# Side-chain substitutions in a minibinder against a Bradyrhizobium DnaA domain protein

The target was a chromosomal replication initiator DnaA C-terminal domain-containing protein from Bradyrhizobium: MSGTIEAPGGRLGSIISELAQWASPDLINLSHAIIEMVERRGSAKQPSLKQIKEAVAAVAGVSVEDLSSERRDRDVKRPRKVAMALCKHMTLAGYRRIGKAFERDLTAAQRACRQLEPLIAFAGKTMSPDAAIGDWARLMLANYEHIVGAD

The starting design was a three-helix minibinder of 65 residues: SFERRVRRLVRLMARLGGEDALDAARDYVHDEVESSGIDLSREDVMEINRVFSEAERRLRELAAQ

Co-folded model of the target and the binder:
Amino acid sequence: MSGTIEAPGGRLGSIISELAQWASPDLINLSHAIIEMVERRGSAKQPSLKQIKEAVAAVAGVSVEDLSSERRDRDVKRPRKVAMALCKHMTLAGYRRIGKAFERDLTAAQRACRQLEPLIAFAGKTMSPDAAIGDWARLMLANYEHIVGAD
Amino acid sequence: SFERRVRRLVRLMARLGGEDALDAARDYVHDEVESSGIDLSREDVMEINRVFSEAERRLRELAAQ
């Protein structure tokens, strides 16, 4: 195969050459490697986005519909962000898919998840990976203002 | 090791395609896992997501420079 002739030198050239080798098969191989890793471990199954929304809504005392609504008061806004952050933490769904589950765009989901990264890190040091979603949500809501700050 | 190779692959995708490539890769893996019928453990998903989140953080740091 006559390859790419004029690859740039140095580090950038190496990256471009590796990019030429990263086709759809490499993404498939990545997926399979991840699957093989997870088959060696037992624990609670990956929850659905719906299950996370339901658990957080129940803990926060709001409806599942409130989490996807345009309400922006603290009683709904914080649980919504907690639910989005848990979706990112406990599932493989990307930001676009998470945003759709809350009737938000990709950027809104990204922003919420980034804002709550310290809260997820705190919860992860405290909670077992297998702990109930509601227990994660309860801990995160209780520590929201301390770790993330006031709205 | 396996985890090291996953981290390297994720970092390379982040360098070459940025955050859009990372999000597309995550969704691709999501779809492949669902189509294979293999149940992922929550712990393994969290570990995978930690790798993706580290790559996202580095991209934000580079963009701020």
């Amino acid at each position: 195969m006559s390859g790419t002739i004029e690859a740039p030198g140095g580090r950038l050239g190496s990256i471009i050459s590796e990019l030429a080798q990263w086709a759809s098969p490499d993404l498939i191989n990545l997926s399979h490697a991840i699957i093989e890793m997870v088959e060696r471990r037992g624990s609670a199954k990956q929850p659905s986005l719906k299950q996370i929304k339901e658990a957080v809504a129940a803990v926060a005392g709001v409806s599942v519909e409130d989490l996807s609504s345009e309400r922006r008061d603290r009683d709904v806004k914080r649980p919504r962000k907690v639910a989005m952050a848990l979706c990112k933490h406990m599932t493989l769904a990307g930001y676009r898919r998470i945003g759709k589950a809350f009737e938000r765009d990709l950027t809104a989901a990204q922003r919420a998840c980034r804002q709550l990264e310290p809260l997820i890190a705190f919860a992860g040091k405290t909670m077992s990976p297998d702990a109930a979603i509601g227990d994660w949500a309860r801990l995160m809501l209780a520590n929201y203002e301390h770790i993330v700050g006031a709205d | 090791s396996f985890e090291r190779r996953v981290r390297r692959l994720v970092r390379l995708m982040a360098r070459l395609g940025g955050e859009d490539a990372l999000d597309a890769a995550r969704d691709y893996v999501h779809d492949e896992v669902e189509s294979s019928g293999i149940d992922l453990s929550r712990e393994d998903v969290m570990e995978i997501n930690r790798v993706f989140s580290e790559a996202e953080r580095r991209l934000r740091e580079l963009a701020a420079q």

The site included a largely nonpolar stretch of the target, with W22, L27, L30 and I34, and a loop running from T91 to G94. Around these lay the basic residues K88, R97 and R114, and a second loop containing P129. All structures and binding effects described here came from computation, not experiment.

## 1. Positions 9 and 42

The first variant combined L to E at position 9 with R to L at position 42, and predicted affinity decreased. In helix 1, the binder's L9 had only grazed target L30. In helix 3, its R42 had packed against target M90 and hydrogen-bonded to the backbone of A44, P129 and A131. The variant could not be placed with confidence, and the two substitutions' effects could not be separated.

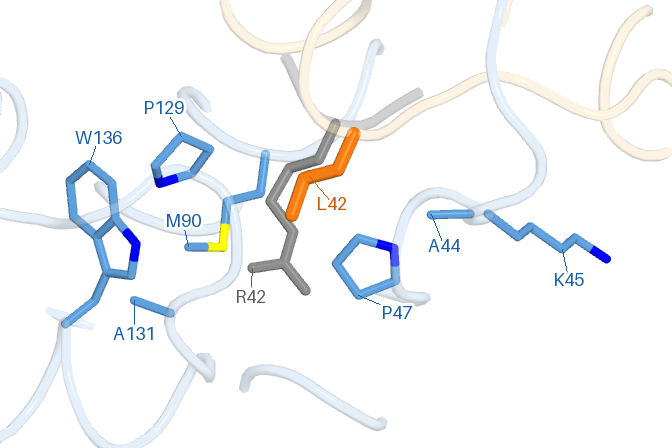
R to L at position 42 near target M90, P129 and A131, with the old side chain in gray, the new one in orange and target residues in blue. Each close-up shows one of several predicted models, with close polar atoms joined by dashes; some don't hold up in repeat predictions, and the text doesn't count them.

## 2. Position 31

With D to N at position 31, the design ranked lower than the current lead, still the starting sequence. The aspartate, in helix 2, had formed a salt bridge with target R97. Asparagine has a similar shape but no charge, so losing that attraction was a plausible cause, although no reliable pose emerged.

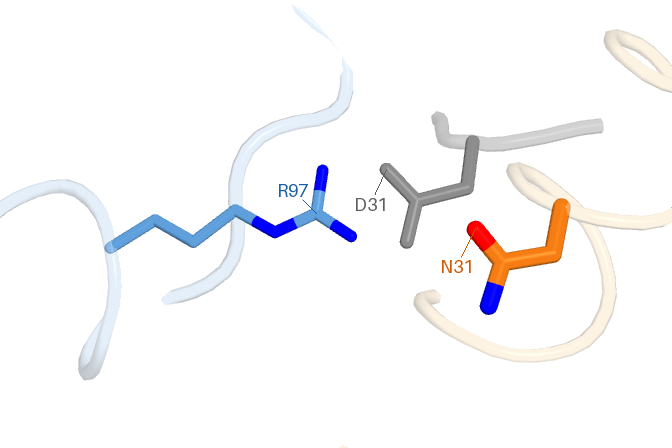
D to N at position 31, shown with target R97.

## 3. Position 27

Substituting D to R at position 27 was predicted to impair binding. The binder's D27, also in helix 2, had paired with target R97 and hydrogen-bonded to the backbone of G94. The new arrangement was uncertain, but removing the acid would have broken the salt bridge, and arginine might also have repelled R97.

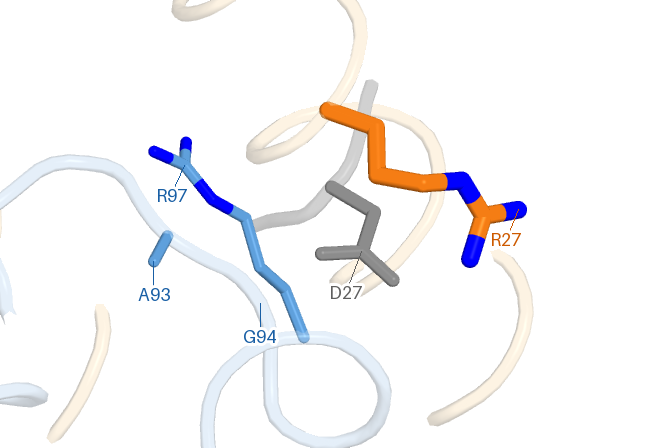
D to R at position 27, with target A93, G94 and R97.

## 4. Position 16

The variant with L to F at position 16 was predicted to bind more weakly. This helix 1 leucine had made only slight contact with target I15 and L19. A rigid aromatic ring may have fitted poorly, but without a dependable pose the cause remained unclear.

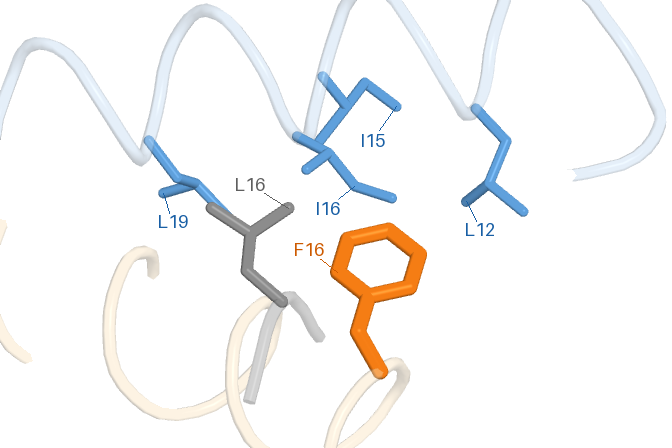
L to F at position 16, with target L12, I15, I16 and L19.

## 5. Position 56

Predicted affinity decreased after E to D at position 56. From helix 3, the glutamate had formed a salt bridge with target K88 and both packed on and hydrogen-bonded to Y95, while lying near the like-charged E117. The variant's placement was unresolved. Aspartate is one methylene shorter and may have fallen short of those partners.

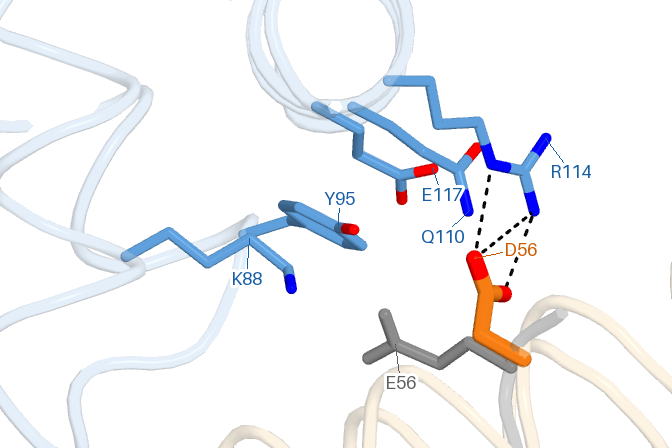
E to D at position 56, with target K88, Y95 and E117.

## 6. Position 19

The substitution E to D at position 19 ranked lower. The binder's E19, in helix 2, had made a hydrogen bond to target Q110 and a salt bridge to R114. No trustworthy pose was obtained. Since the charge was unchanged, reach again offered a possible explanation.

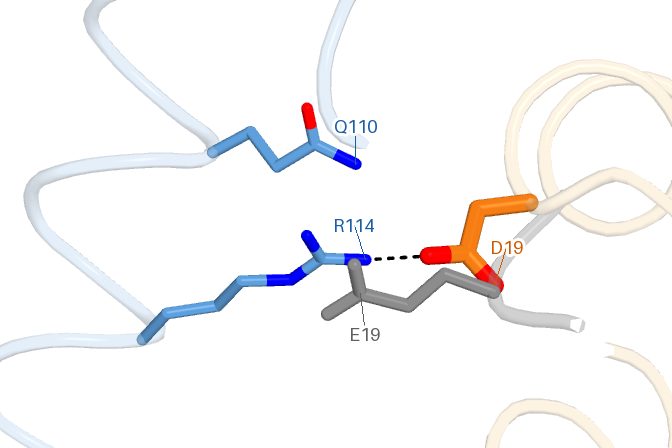
E to D at position 19, with target Q110 and R114.

## 7. Position 60

With R to K at position 60, the binder was predicted to bind more weakly. This helix 3 arginine had formed a salt bridge with target E117 and packed against R114 despite their shared charge. Flat guanidinium groups can stack in a way that lysine cannot copy. That may have mattered, though the variant's binding mode was uncertain.

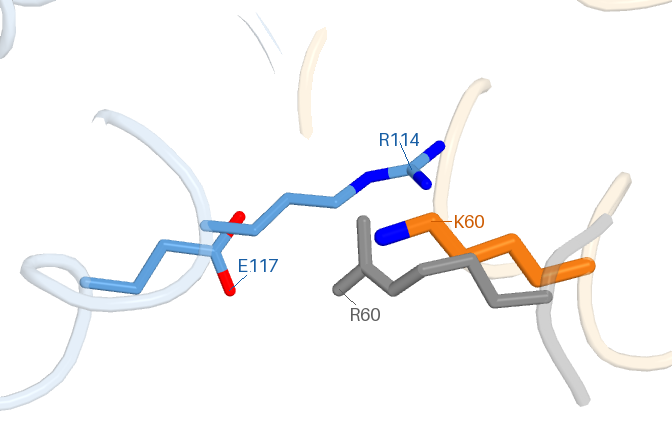
R to K at position 60, with target R114 and E117.

## 8. Position 42

On its own, R to V at position 42 was predicted to impair binding, and it yielded no reliable pose. Valine, like the leucine tried earlier, has no side-chain donors to replace arginine's hydrogen bonds to the backbone of target P129 and A131. Both results were consistent with a need for a long, polar side chain here.

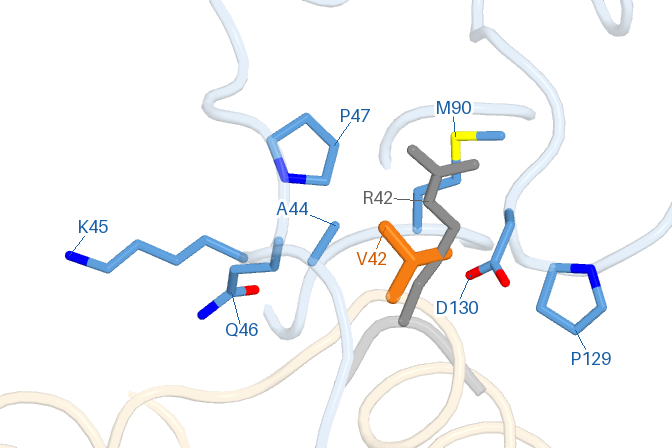
R to V at position 42, with target A44, M90 and P129.

## 9. Position 46

Changing M to R at position 46 decreased predicted affinity. The helix 3 methionine had nestled among target H89, M90, P129 and W136. Burying a charge in such a largely nonpolar pocket is usually costly, which was a likely reason, although the arginine variant could not be positioned confidently.

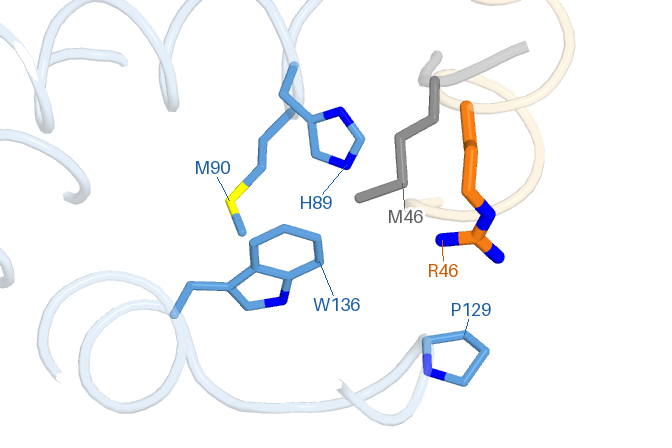
M to R at position 46, with target H89, M90, P129 and W136.

## 10. Position 43

With E to R at position 43, predicted affinity increased greatly. The glutamate, near the start of helix 3, had simply packed on target P129. Arginine kept that contact, added packing on target S43 and formed a salt bridge with D130. Giving this acidic residue an oppositely charged partner probably explained much of the gain. An encounter between the like charges of binder R26 and target K88 also disappeared. This variant became the current lead.

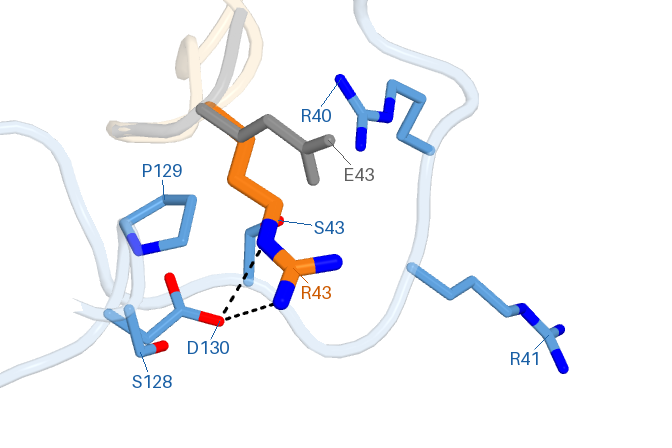
E to R at position 43, with target S43, P129 and D130.

## 11. Positions 16 and 28

Together, L to W at position 16 and Y to M at position 28 ranked far lower than the current lead. Tryptophan kept the contact that L16 now made with target E18 and added W22. In helix 2, methionine kept the tyrosine's packing on target L27 and added L19.

These extra contacts did not explain the decline. Elsewhere, binder V33 lost target L92, binder R42 and R43 lost some packing, and binder R26 again approached target K88. Neither substitution could be blamed alone.

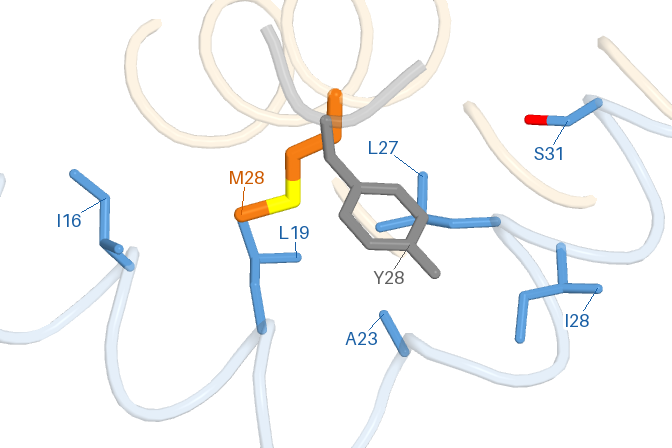
Y to M at position 28, with target L19, L27 and S31.

## 12. Position 27

The substitution D to Q at position 27 was predicted to impair binding severely, and left the pose in doubt. Glutamine can hydrogen-bond but cannot form aspartate's salt bridge with target R97. Since neutral and positive replacements had both ranked lower, the negative charge itself seemed important.

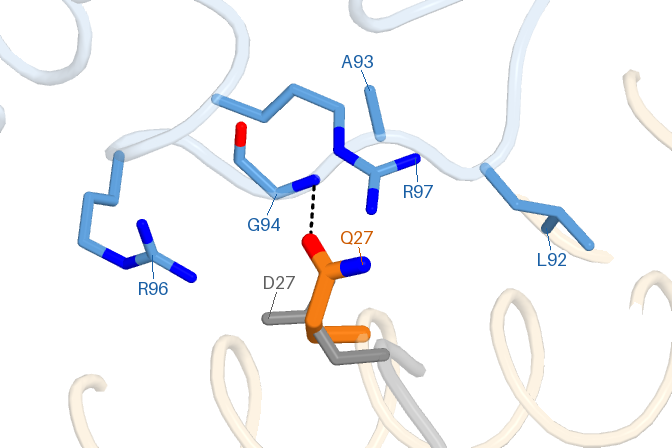
D to Q at position 27, with target G94, R96 and R97.

## 13. Positions 20 and 25

A variant carrying D to E at position 20 and A to F at position 25 was predicted to bind much more tightly. Both lay in helix 2. The aspartate had packed on target I15, whereas glutamate met L12 and I16. The alanine had scarcely reached target L19 and L27, whereas phenylalanine packed on L27, L30 and S31, plausibly covering exposed nonpolar surface.

Helix 1 also adjusted. Binder R5 gained contacts with target A33 and M37, and binder R8 traded a salt bridge with target D26 for packing on L30. The credit belonged to the pair, and both substitutions joined R43 in the current lead.

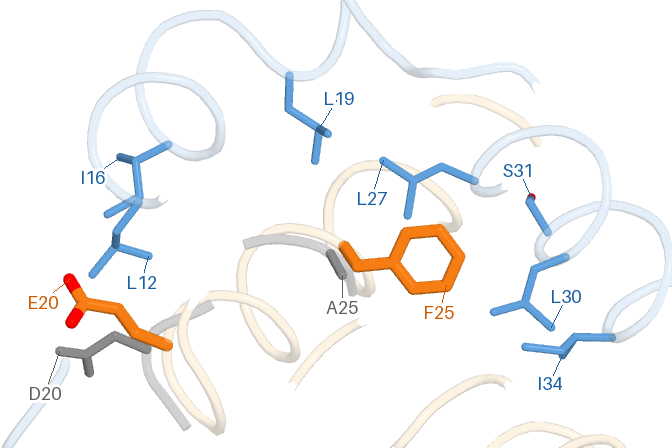
A to F at position 25 and D to E at position 20, with target L12, I16, L27, L30 and S31.

## 14. Position 24

Predicted affinity was essentially unchanged by A to V at position 24. The helix 2 alanine had brushed target I15 and L19, and valine packed on I16 and L19. Meanwhile, binder D44 lost its salt bridge and packing with target R40, perhaps offsetting any benefit. The current lead kept its alanine.

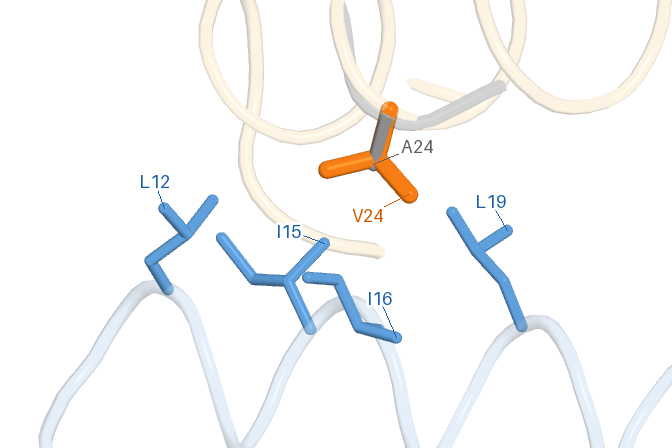
A to V at position 24, with target I15, I16 and L19.

## 15. Positions 9 and 26

Combining L to N at position 9 with R to Y at position 26 sharply decreased predicted affinity. The leucine had packed on target L30, but asparagine found no stable partner. In helix 2, R26 now hydrogen-bonded to the backbone of target K88, T91, L92 and A93. Tyrosine lost those bonds and instead packed on G94 and Y95. The new contacts of binder R5 and R8 vanished too. Either substitution, or both, could have been responsible.

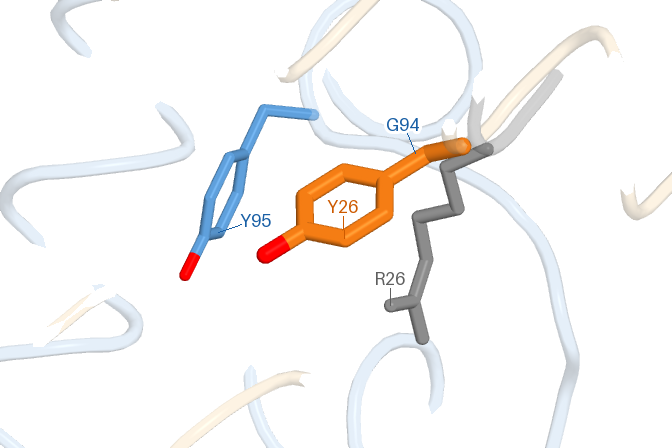
R to Y at position 26, with the old binder laid onto the new pose and target G94 and Y95 drawn.

## 16. Position 25

With F to R at position 25, the design ranked far lower. Phenylalanine's packing on target L27, L30 and S31 gave way to an arginine contact with W22, and the pose shifted. The binder's loop residues D39 and L40 gained contacts, while its R5 and R8 lost theirs with target A33, M37 and L30. This single substitution suggested that the ring helped seat the binder on a surface poorly suited to a charge.

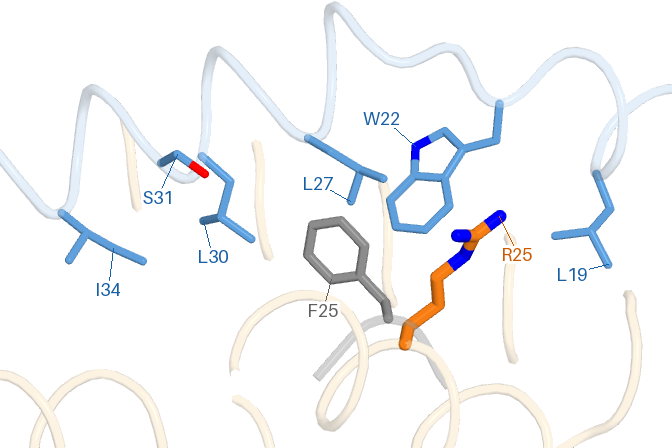
F to R at position 25, with target W22, L27, L30 and S31.

## 17. Position 26

The substitution R to K at position 26 was predicted to improve binding. Arginine had bonded extensively to the target backbone, but close to the positive K88. Lysine packed on target L92 and A93, kept the hydrogen bond to A93 and no longer approached K88. Binder D23 also gained a hydrogen bond to the backbone of target R96. Easing repulsion while retaining a hold on the loop may have outweighed the lost bonds. The current lead now carried K26.

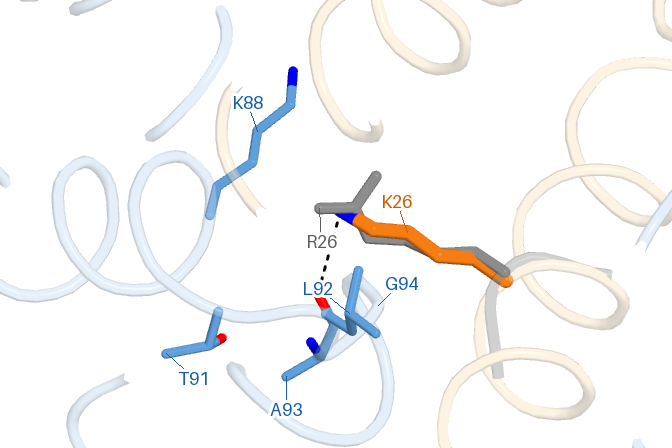
R to K at position 26, with target K88, T91, L92, A93 and G94.

## 18. Position 24

After A to K at position 24, the binder was predicted to bind more weakly. Alanine had packed on target I15 in the current lead, while lysine reached to W22. Binder E20 also lost the salt bridge and packing it had by then formed with target R11. Given that valine was tolerated, lysine's length or charge seemed the likely problem.

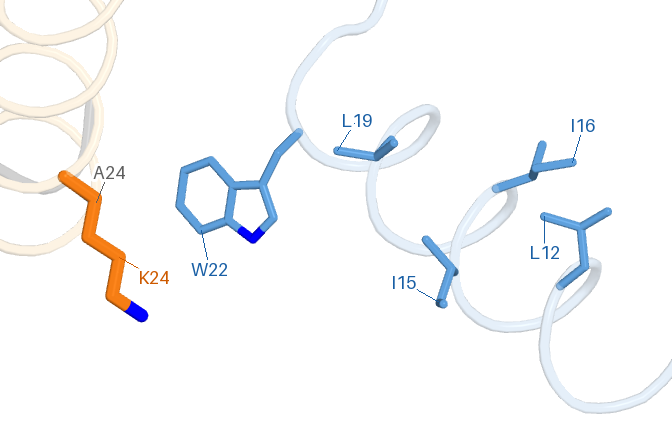
A to K at position 24, with target I15, L19 and W22.

## The final design and what the target favors

The best design overall came from variant 17: SFERRVRRLVRLMARLGGEEALDAFKDYVHDEVESSGIDLSRRDVMEINRVFSEAERRLRELAAQ

It carried D to E at position 20, A to F at position 25, R to K at position 26 and E to R at position 43. It ranked far higher than the starting design, with a confidently predicted interface.

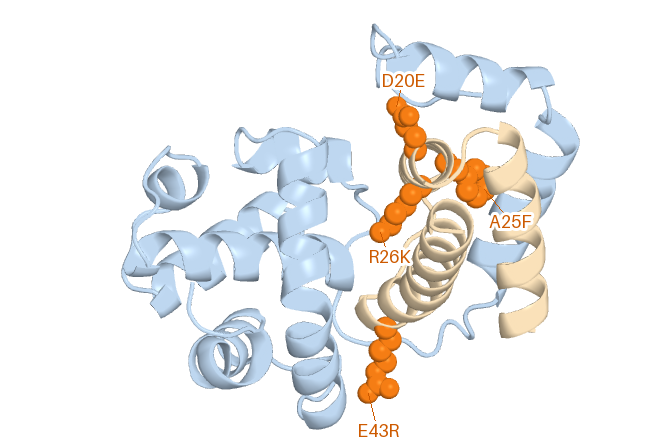
The whole final complex, with the target in pale blue, the binder in pale orange and side chains that differ from the start as orange spheres.

The predictions favored nonpolar side chains against the target's nonpolar surfaces: phenylalanine at binder position 25 against L27 and L30, methionine at 46 beside M90 and W136, and a small residue at 24 near I15. Positive charges fared poorly at all three, and aromatic replacements for binder L16 brought no predicted gain.

They also favored well-placed charges. These were aspartates at binder positions 27 and 31 for target R97, glutamates at 19 and 56 for R114 and K88, and arginine at 43 for D130. Binder E20 paired with target R11, though it was never tested alone. Arginine was preferred at binder position 42, where it bonded to the target backbone, and at 60, beside target R114, while lysine suited position 26 against the L92 and A93 loop.

By these predictions, a binder should avoid neutralizing the acids facing R97, shortening the glutamates at 19 and 56, placing small nonpolar residues at 42, or crowding target K88 with positive charge.